This walk-through concerns a T9SS type A sorting domain-containing protein from Porphyromonas gulae and an antibody Fv designed to bind it. Residues are numbered sequentially along each chain.

Target sequence: MDVTAVESGTGTSIRYEDGHLVWDEPVFSRVLLYDMQGRCVFRAETVGMNAVDLKSSLPAGIYLYRADDASGSRYSGKVNISQ

Starting design, VH and VL: VH: QVQLQQSDAELVKPGASVKISCKASGYDFTFYKMHWVKQKPEQGLEWIGYIFALRDTTKYNEKFKGKATLTADKSSSTAYMQLNSLTSEDSAVYFCKMNVLQYWGQGTTLTVSS VL: DIVMTQSQKFMSTSLGNRVSVTCKASQNVRNYLAWFQQKPGQSPKTLIYSATTRQSGVPDRFTGSGSGTDFTLTINNVQSEDLAEYFCQQGSSTPKTFGGGTKLEIK

Every structure here is modelled, and every effect on binding is read from a computed interface score, not from an experiment.

## Design 1: VH Phe52Val

Predicted affinity with VH Phe52Val: a large decline from the starting design, which is the first current lead. Phe52 sits in CDR-H2, where its aromatic ring packs against Asn50 and Ala51 of the target. With valine there, the model no longer settles on a trustworthy pose, so the new contacts can't be read. A likely reason is size: valine is much smaller than phenylalanine and offers less surface to cover those two residues. The swap is dropped.

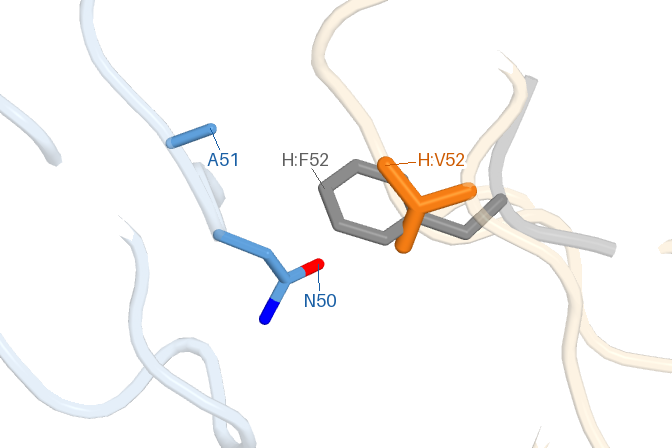
Close-up of VH Phe52Val with target residues Asn50 and Ala51; the old side chain is gray, the new one orange and the target's residues blue. The close-ups each come from a single predicted structure, whose polar contacts are dashed; the text goes by what most predictions agree on, which may be fewer bonds.

## Design 2: VH Phe31Arg with VL Tyr32Phe

If VH Phe31Arg and VL Tyr32Phe are introduced together, the predicted verdict for binding is a severe impairment. In the lead, VH Phe31 in CDR-H1 packs on target His20, Met49, Ala51 and Asp53, while its backbone hydrogen-bonds with the backbone of Asn50 and Ala51. VL Tyr32, in CDR-L1, packs on Thr12 and Val27. Neither new residue has a reliable pose. Putting a charged arginine where a ring covered largely nonpolar surface may be costly, but this pair can't show which swap does the harm. The lead stays as it was.

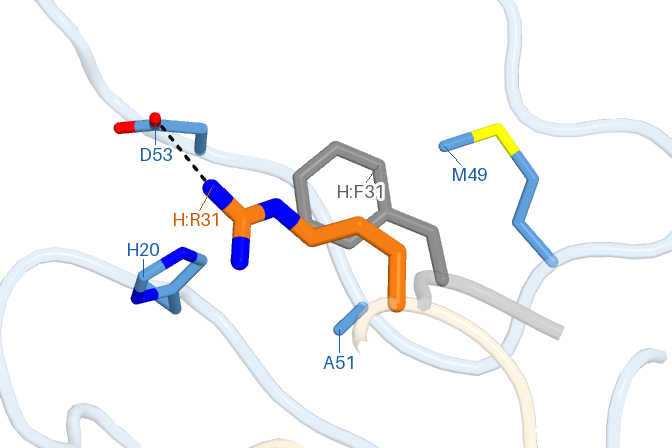
Close-up of VH Phe31Arg with target residues His20, Met49, Ala51 and Asp53.

## Design 3: VH Arg55Leu

Our calculations indicate that VH Arg55Leu favors complex formation with the target, a plain improvement. Arg55, in CDR-H2, forms a salt bridge with target Glu17 but also lies close to Arg15, which carries the same positive charge. Leu55 makes only slight contact with Glu17. So the design is predicted to improve while losing a salt bridge, perhaps because it also sheds the repulsion from Arg15. VH Leu55 is carried forward in the new current lead.

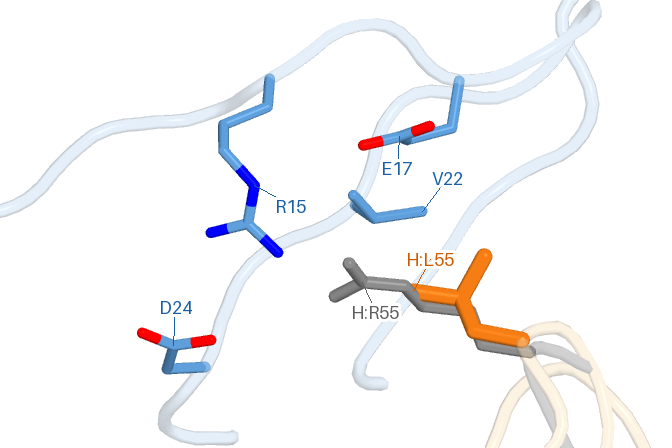
Close-up of VH Arg55Leu with target residues Arg15, Glu17, Val22 and Asp24.

## Design 4: VH Leu54Phe

Predicted affinity with VH Leu54Phe: a large decline from the current lead. Leu54 is the neighbor of the residue just changed in CDR-H2, and it packs on target His20. Phe54 keeps that contact and adds Val22, so at position 54 itself the interface looks richer. Elsewhere, VL Tyr49 loses its packing on Val47. The contacts don't account for so large a drop; one inference is that the bulkier ring is hard to accommodate here. Leu54 stays.

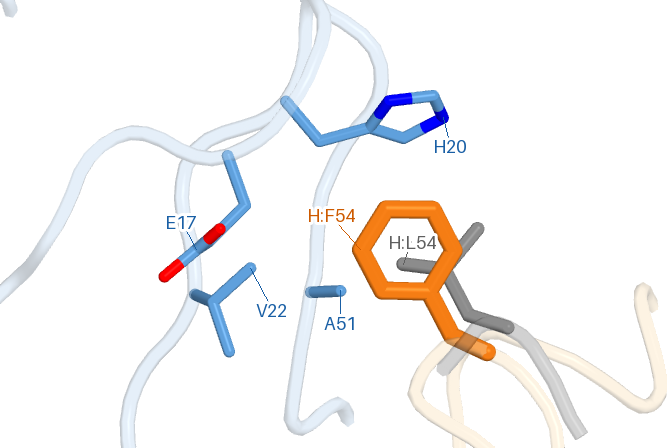
Close-up of VH Leu54Phe with target residues Glu17, His20, Val22 and Ala51.

## Design 5: VL Tyr32Phe

If VL Tyr32Phe is introduced alone, the predicted verdict for binding is essentially no change. In the current lead Tyr32 packs on target Val27; Phe32 packs on Val27 and Thr12, while VL Tyr49 again loses Val47. The two side chains differ only by a hydroxyl group, and the tyrosine makes no hydrogen bond to the target in this model, which may be why losing it matters little. The result also makes VH Phe31Arg the likelier culprit in design 2, although the lead has changed since then. Tyr32 is kept.

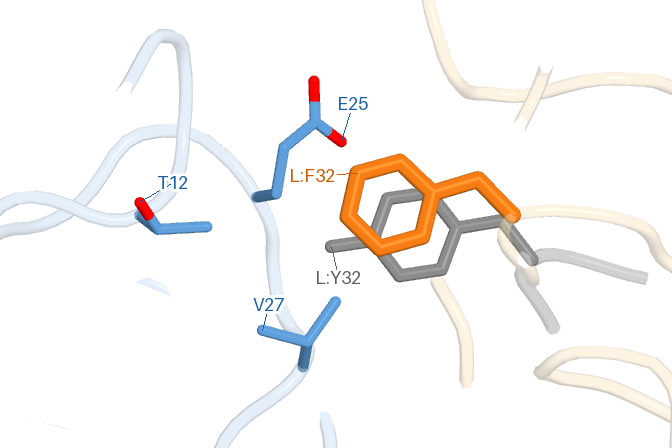
Close-up of VL Tyr32Phe with target residues Thr12, Glu25 and Val27.

## Design 6: VH Phe52Gln

Our calculations indicate that VH Phe52Gln strongly disfavors complex formation with the target. This is the CDR-H2 position of design 1, now given a polar side chain. Phe52 packs on Asn50 and Ala51; Gln52 only grazes Asn50 and leaves Ala51 uncovered. VH Phe31 also loses its contact with His20. Glutamine is longer than valine but shares its lack of a broad nonpolar ring, and that shared lack plausibly explains both large predicted losses. Phe52 remains in the lead.

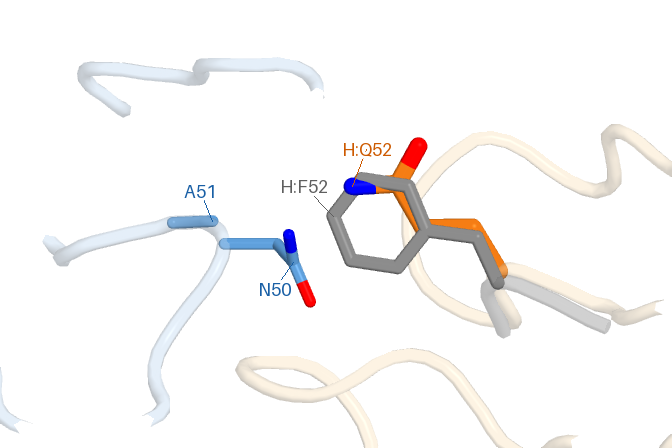
Close-up of VH Phe52Gln with target residues Asn50 and Ala51.

## Design 7: VL Tyr32Lys

Predicted affinity with VL Tyr32Lys: no real departure from the current lead. The swap replaces an aromatic side chain in CDR-L1 with a flexible, positively charged one. Tyr32 packs on target Val27, whereas Lys32 hardly meets it, and VL Tyr49 loses Val47. Less contact without a predicted penalty suggests that the tyrosine's packing contributes little here. It also shows that a positive charge at this position is not, by itself, enough to help. The lead is unchanged.

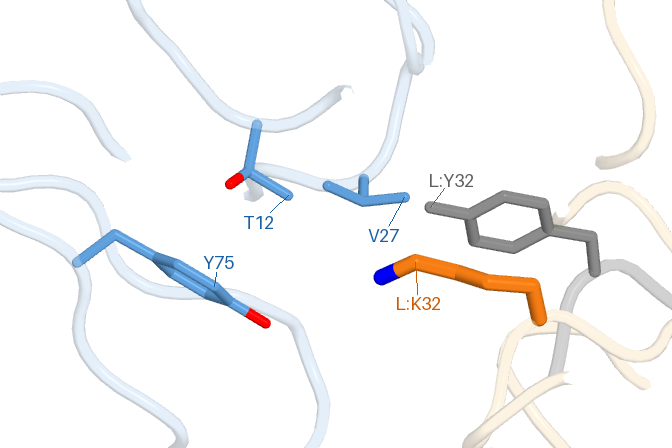
Close-up of VL Tyr32Lys with target residues Thr12, Val27 and Tyr75.

## Design 8: VL Tyr32Arg

If VL Tyr32Arg is introduced, the predicted verdict for binding is an improvement. Arg32 keeps the packing on target Val27 and its side chain adds a hydrogen bond to the backbone of Thr10. Nearby, VL Arg30 now packs on Thr10 and VH Lys33 on Asp24, while VL Tyr49 gives up Val47. Lysine carries the same charge but forms no such bond in its model, so the hydrogen bond to Thr10 is a reasonable candidate for the gain. VL Arg32 joins VH Leu55 in the current lead.

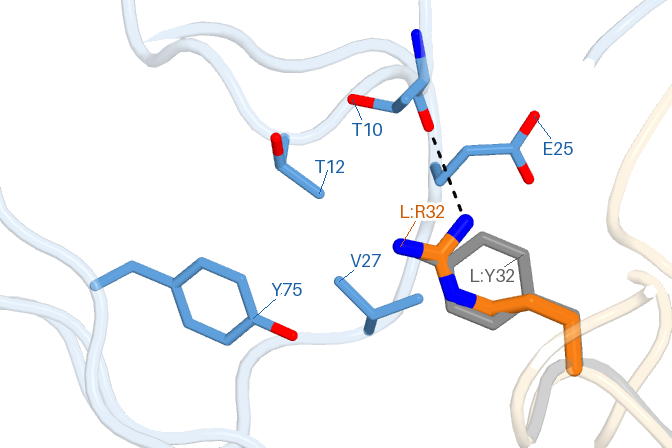
Close-up of VL Tyr32Arg with target residues Thr10, Thr12, Glu25, Val27 and Tyr75, the old binder laid onto the new pose.

## Design 9: VH Lys33Gln with VL Asn28His

Our calculations indicate that VH Lys33Gln and VL Asn28His, taken together, are about neutral toward complex formation with the target. Lys33, in CDR-H1, hydrogen-bonds through its side chain to the backbone of target Asp24 and through its own backbone to Asn50, and it packs on both residues. Gln33 keeps both hydrogen bonds and the packing on Asn50, losing only the packing on Asp24. In CDR-L1, neither Asn28 nor His28 holds a steady contact. Glutamine's polar side chain can apparently replace lysine's here, though a paired test could hide small opposing effects. Neither swap is adopted.

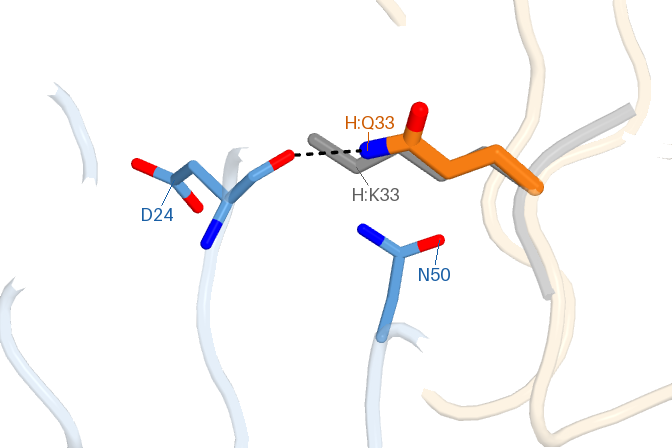
Close-up of VH Lys33Gln with target residues Asp24 and Asn50.

## Design 10: VL Thr94Ile

Predicted affinity with VL Thr94Ile: about level with the current lead. Position 94 lies in CDR-L3, and neither threonine nor the more hydrophobic isoleucine makes a steady contact with the target. A side chain that touches nothing has little to win or lose. The model does show VL Arg32 gaining a salt bridge with target Glu25, yet no predicted benefit comes with it. Thr94 stays.

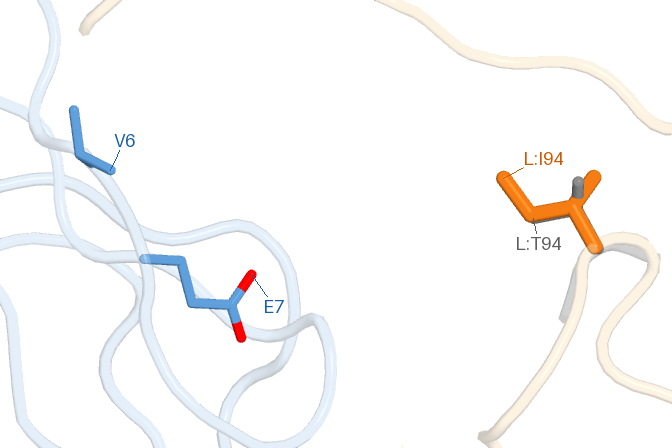
Close-up of VL Thr94Ile with target residues Val6 and Glu7.

## Design 11: VH Phe31Leu with VL Ser92Tyr

If VH Phe31Leu and VL Ser92Tyr are introduced together, the predicted verdict for binding is an improvement. In CDR-H1, Leu31 keeps the packing on target Met49 and Ala51 and the backbone hydrogen bonds with Asn50 and Ala51, but gives up His20 and Asp53. In CDR-L3, Ser92 has no steady contact, while Tyr92 lightly touches Thr10 and Glu25. VL Arg30 loses Thr10. Leucine is still hydrophobic, so it suits the nonpolar part of this patch, but the gain can't be assigned to either swap. Both enter the current lead.

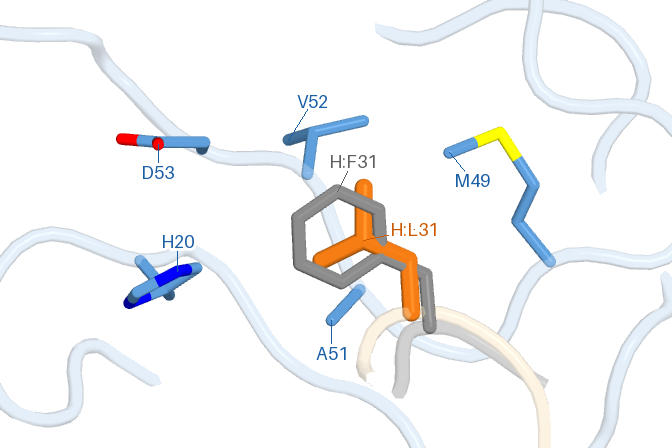
Close-up of VH Phe31Leu with target residues His20, Met49, Ala51, Val52 and Asp53.

## Design 12: VH Leu54Tyr

Our calculations indicate that VH Leu54Tyr strongly disfavors complex formation with the target. On paper the swap looks generous: Tyr54 still packs on His20, adds Val22, and hydrogen-bonds to His20 and to the backbone of Glu17 and Asp18. The listed contacts therefore don't explain the predicted loss. As with phenylalanine in design 4, a large aromatic ring replaces leucine, so bulk remains the simplest inference. Leu54 is retained.

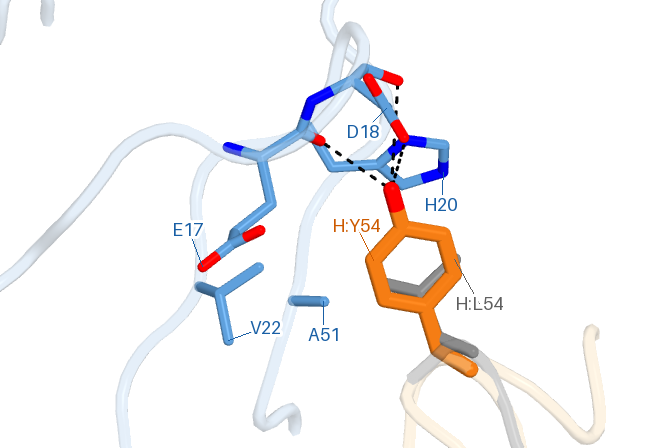
Close-up of VH Leu54Tyr with target residues Glu17, Asp18, His20, Val22 and Ala51.

## Design 13: VH Phe52Leu with VL Tyr92Phe

Predicted affinity with VH Phe52Leu and VL Tyr92Phe together: a clear decline from the current lead. Leu52 merely brushes target Val22 and Asn50, where Phe52 packs firmly on Asn50 and Ala51. Phe92 loses the light touches that Tyr92 makes on Thr10 and Glu25. VH Leu55 gains packing on Val22, without rescuing the design. Leucine is hydrophobic but smaller than phenylalanine, which fits the idea that position 52 needs a large ring; still, the second swap may share the blame. Both are set aside.

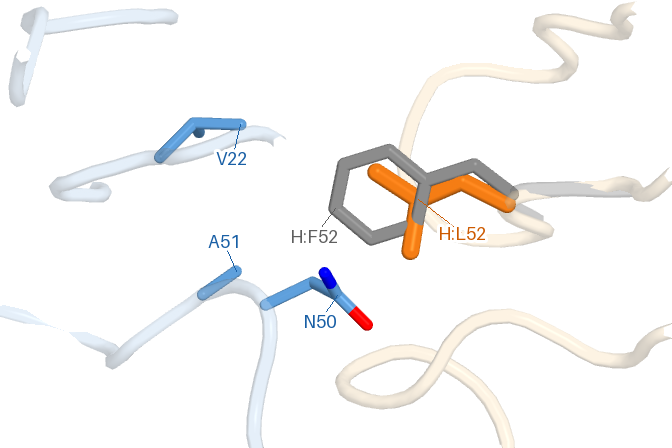
Close-up of VH Phe52Leu with target residues Val22, Asn50 and Ala51.

## Design 14: VH Leu54Val

If VH Leu54Val is introduced, the predicted verdict for binding is no real change. Val54 packs on target His20 just as Leu54 does, and its neighbors VH Phe52 and VH Leu55 both pick up contact with Val22. Valine is slightly smaller than leucine and equally nonpolar, so position 54 seems to accept a compact hydrophobic side chain of either size. The extra contacts bring no predicted gain, and Leu54 stays in the lead.

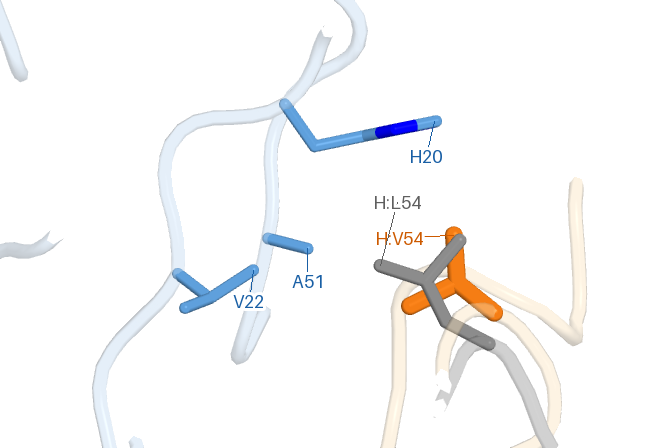
Close-up of VH Leu54Val with target residues His20, Val22 and Ala51.

## Design 15: VL Arg32Tyr

Our calculations indicate that VL Arg32Tyr disfavors complex formation with the target, a plain loss. This restores the starting residue in CDR-L1 within the newer lead. Tyr32 packs on target Thr12 and Val27 but lacks the side-chain hydrogen bond that Arg32 makes to the backbone of Thr10. The result mirrors design 8, and losing that polar contact is again the likely reason. Arg32 stays.

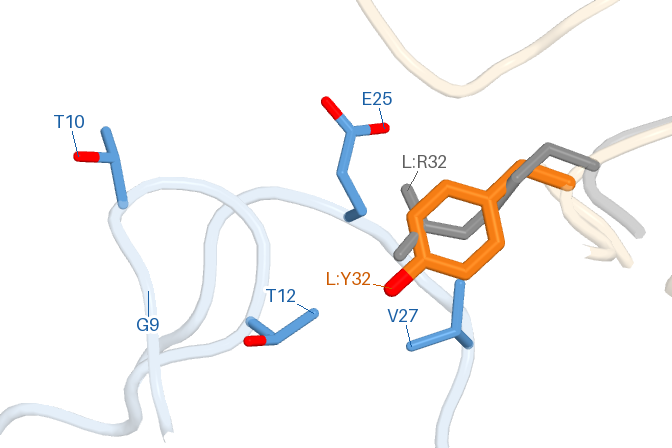
Close-up of VL Arg32Tyr with target residues Gly9, Thr10, Thr12, Glu25 and Val27.

## Design 16: VL Arg30His

Predicted affinity with VL Arg30His: no meaningful departure from the current lead. Although it is only two positions from Arg32 in CDR-L1, Arg30 has no steady contact with the target in this lead, and His30 has none either. That absence probably explains why the change of side chain goes unnoticed. Arg30 is kept.

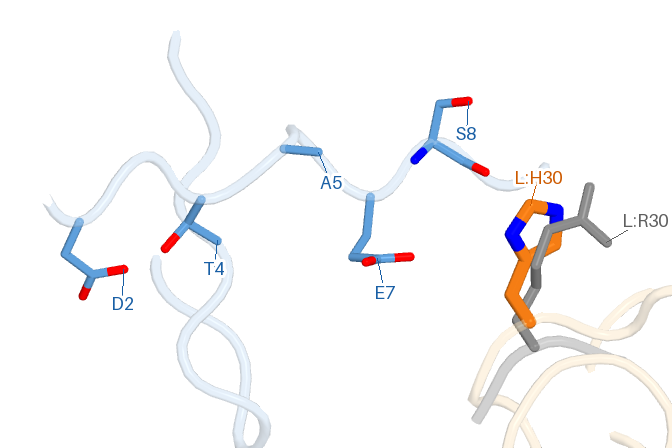
Close-up of VL Arg30His with target residues Asp2, Thr4, Ala5, Glu7 and Ser8.

## Design 17: VH Tyr32Arg with VH Leu101Asp

If VH Tyr32Arg and VH Leu101Asp are introduced together, the predicted verdict for binding is no real change. In CDR-H1, Tyr32 packs on target Gly48 and Met49; Arg32 keeps both contacts and adds side-chain hydrogen bonds to the backbone of Val47 and Gly48. In CDR-H3, Leu101 lightly touches Val47, and Asp101 touches Val47 and Gly48 just as lightly. The added hydrogen bonds bring no visible benefit, and the contacts don't say whether one swap offsets the other. The lead keeps Tyr32 and Leu101.

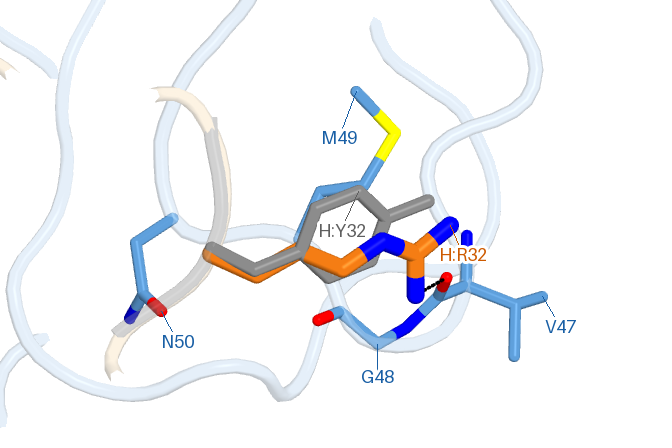
Close-up of VH Tyr32Arg with target residues Val47, Gly48, Met49 and Asn50.

## Design 18: VH Leu31Ser

Our calculations indicate that VH Leu31Ser disfavors complex formation with the target, a plain decline. Ser31 preserves the backbone hydrogen bonds with target Asn50 and Ala51 but loses the packing on Met49 and Ala51. Serine is small and polar, so the missing hydrophobic contact is the probable cause. The backbone bonds alone do not seem to be enough. Leu31 remains.

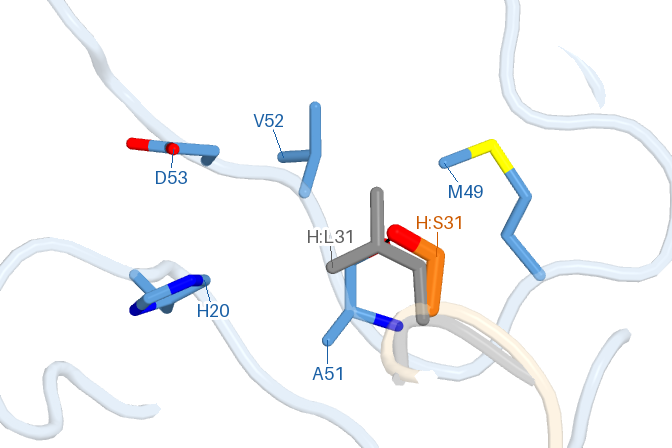
Close-up of VH Leu31Ser with target residues His20, Met49, Ala51, Val52 and Asp53.

## What this target wants from a binder

The overall best is the lead from design 11, predicted to bind far better than the starting design. It carries VH Phe31Leu, VH Arg55Leu, VL Tyr32Arg and VL Ser92Tyr.

Final design, VH and VL: VH: QVQLQQSDAELVKPGASVKISCKASGYDFTLYKMHWVKQKPEQGLEWIGYIFALLDTTKYNEKFKGKATLTADKSSSTAYMQLNSLTSEDSAVYFCKMNVLQYWGQGTTLTVSS VL: DIVMTQSQKFMSTSLGNRVSVTCKASQNVRNRLAWFQQKPGQSPKTLIYSATTRQSGVPDRFTGSGSGTDFTLTINNVQSEDLAEYFCQQGYSTPKTFGGGTKLEIK

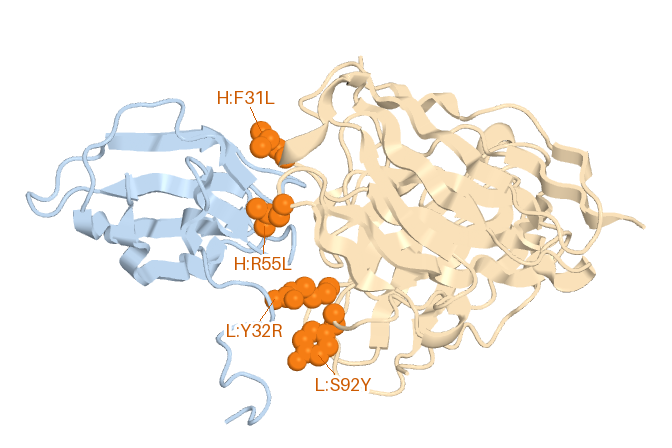
The whole final complex, with the target pale blue, the binder pale orange and the side chains that differ from the start shown as orange spheres.

The predictions favor a hydrophobic VH center with selective polar contacts around it. At VH 52 they favor phenylalanine over Asn50 and Ala51: valine and glutamine each fare far worse, and leucine also loses, though in a paired test. VH 54 suits leucine or valine against His20; phenylalanine and tyrosine are best avoided, even though they add contacts. VH 31 wants a hydrophobic side chain over Met49 and Ala51. Serine loses, and arginine failed badly alongside another swap; whether leucine truly beats phenylalanine is unresolved, because it arrived with VL Ser92Tyr. At VH 55, leucine is preferred to an arginine close to Arg15.

On VL, position 32 favors arginine, which reaches the backbone of Thr10; tyrosine, phenylalanine and lysine do not match it. VL 30 and 94 look tolerant, as do VH 32 and 33, though those two were tested only in pairs. VH Asn99, against Pro26 and Gly48, and VL Lys96, in a salt bridge with Glu25, also belong to the modelled interface, but neither was varied, so their importance remains open.

The broader lesson is that more contacts do not guarantee a better prediction: fit, size and charge at each position matter as well.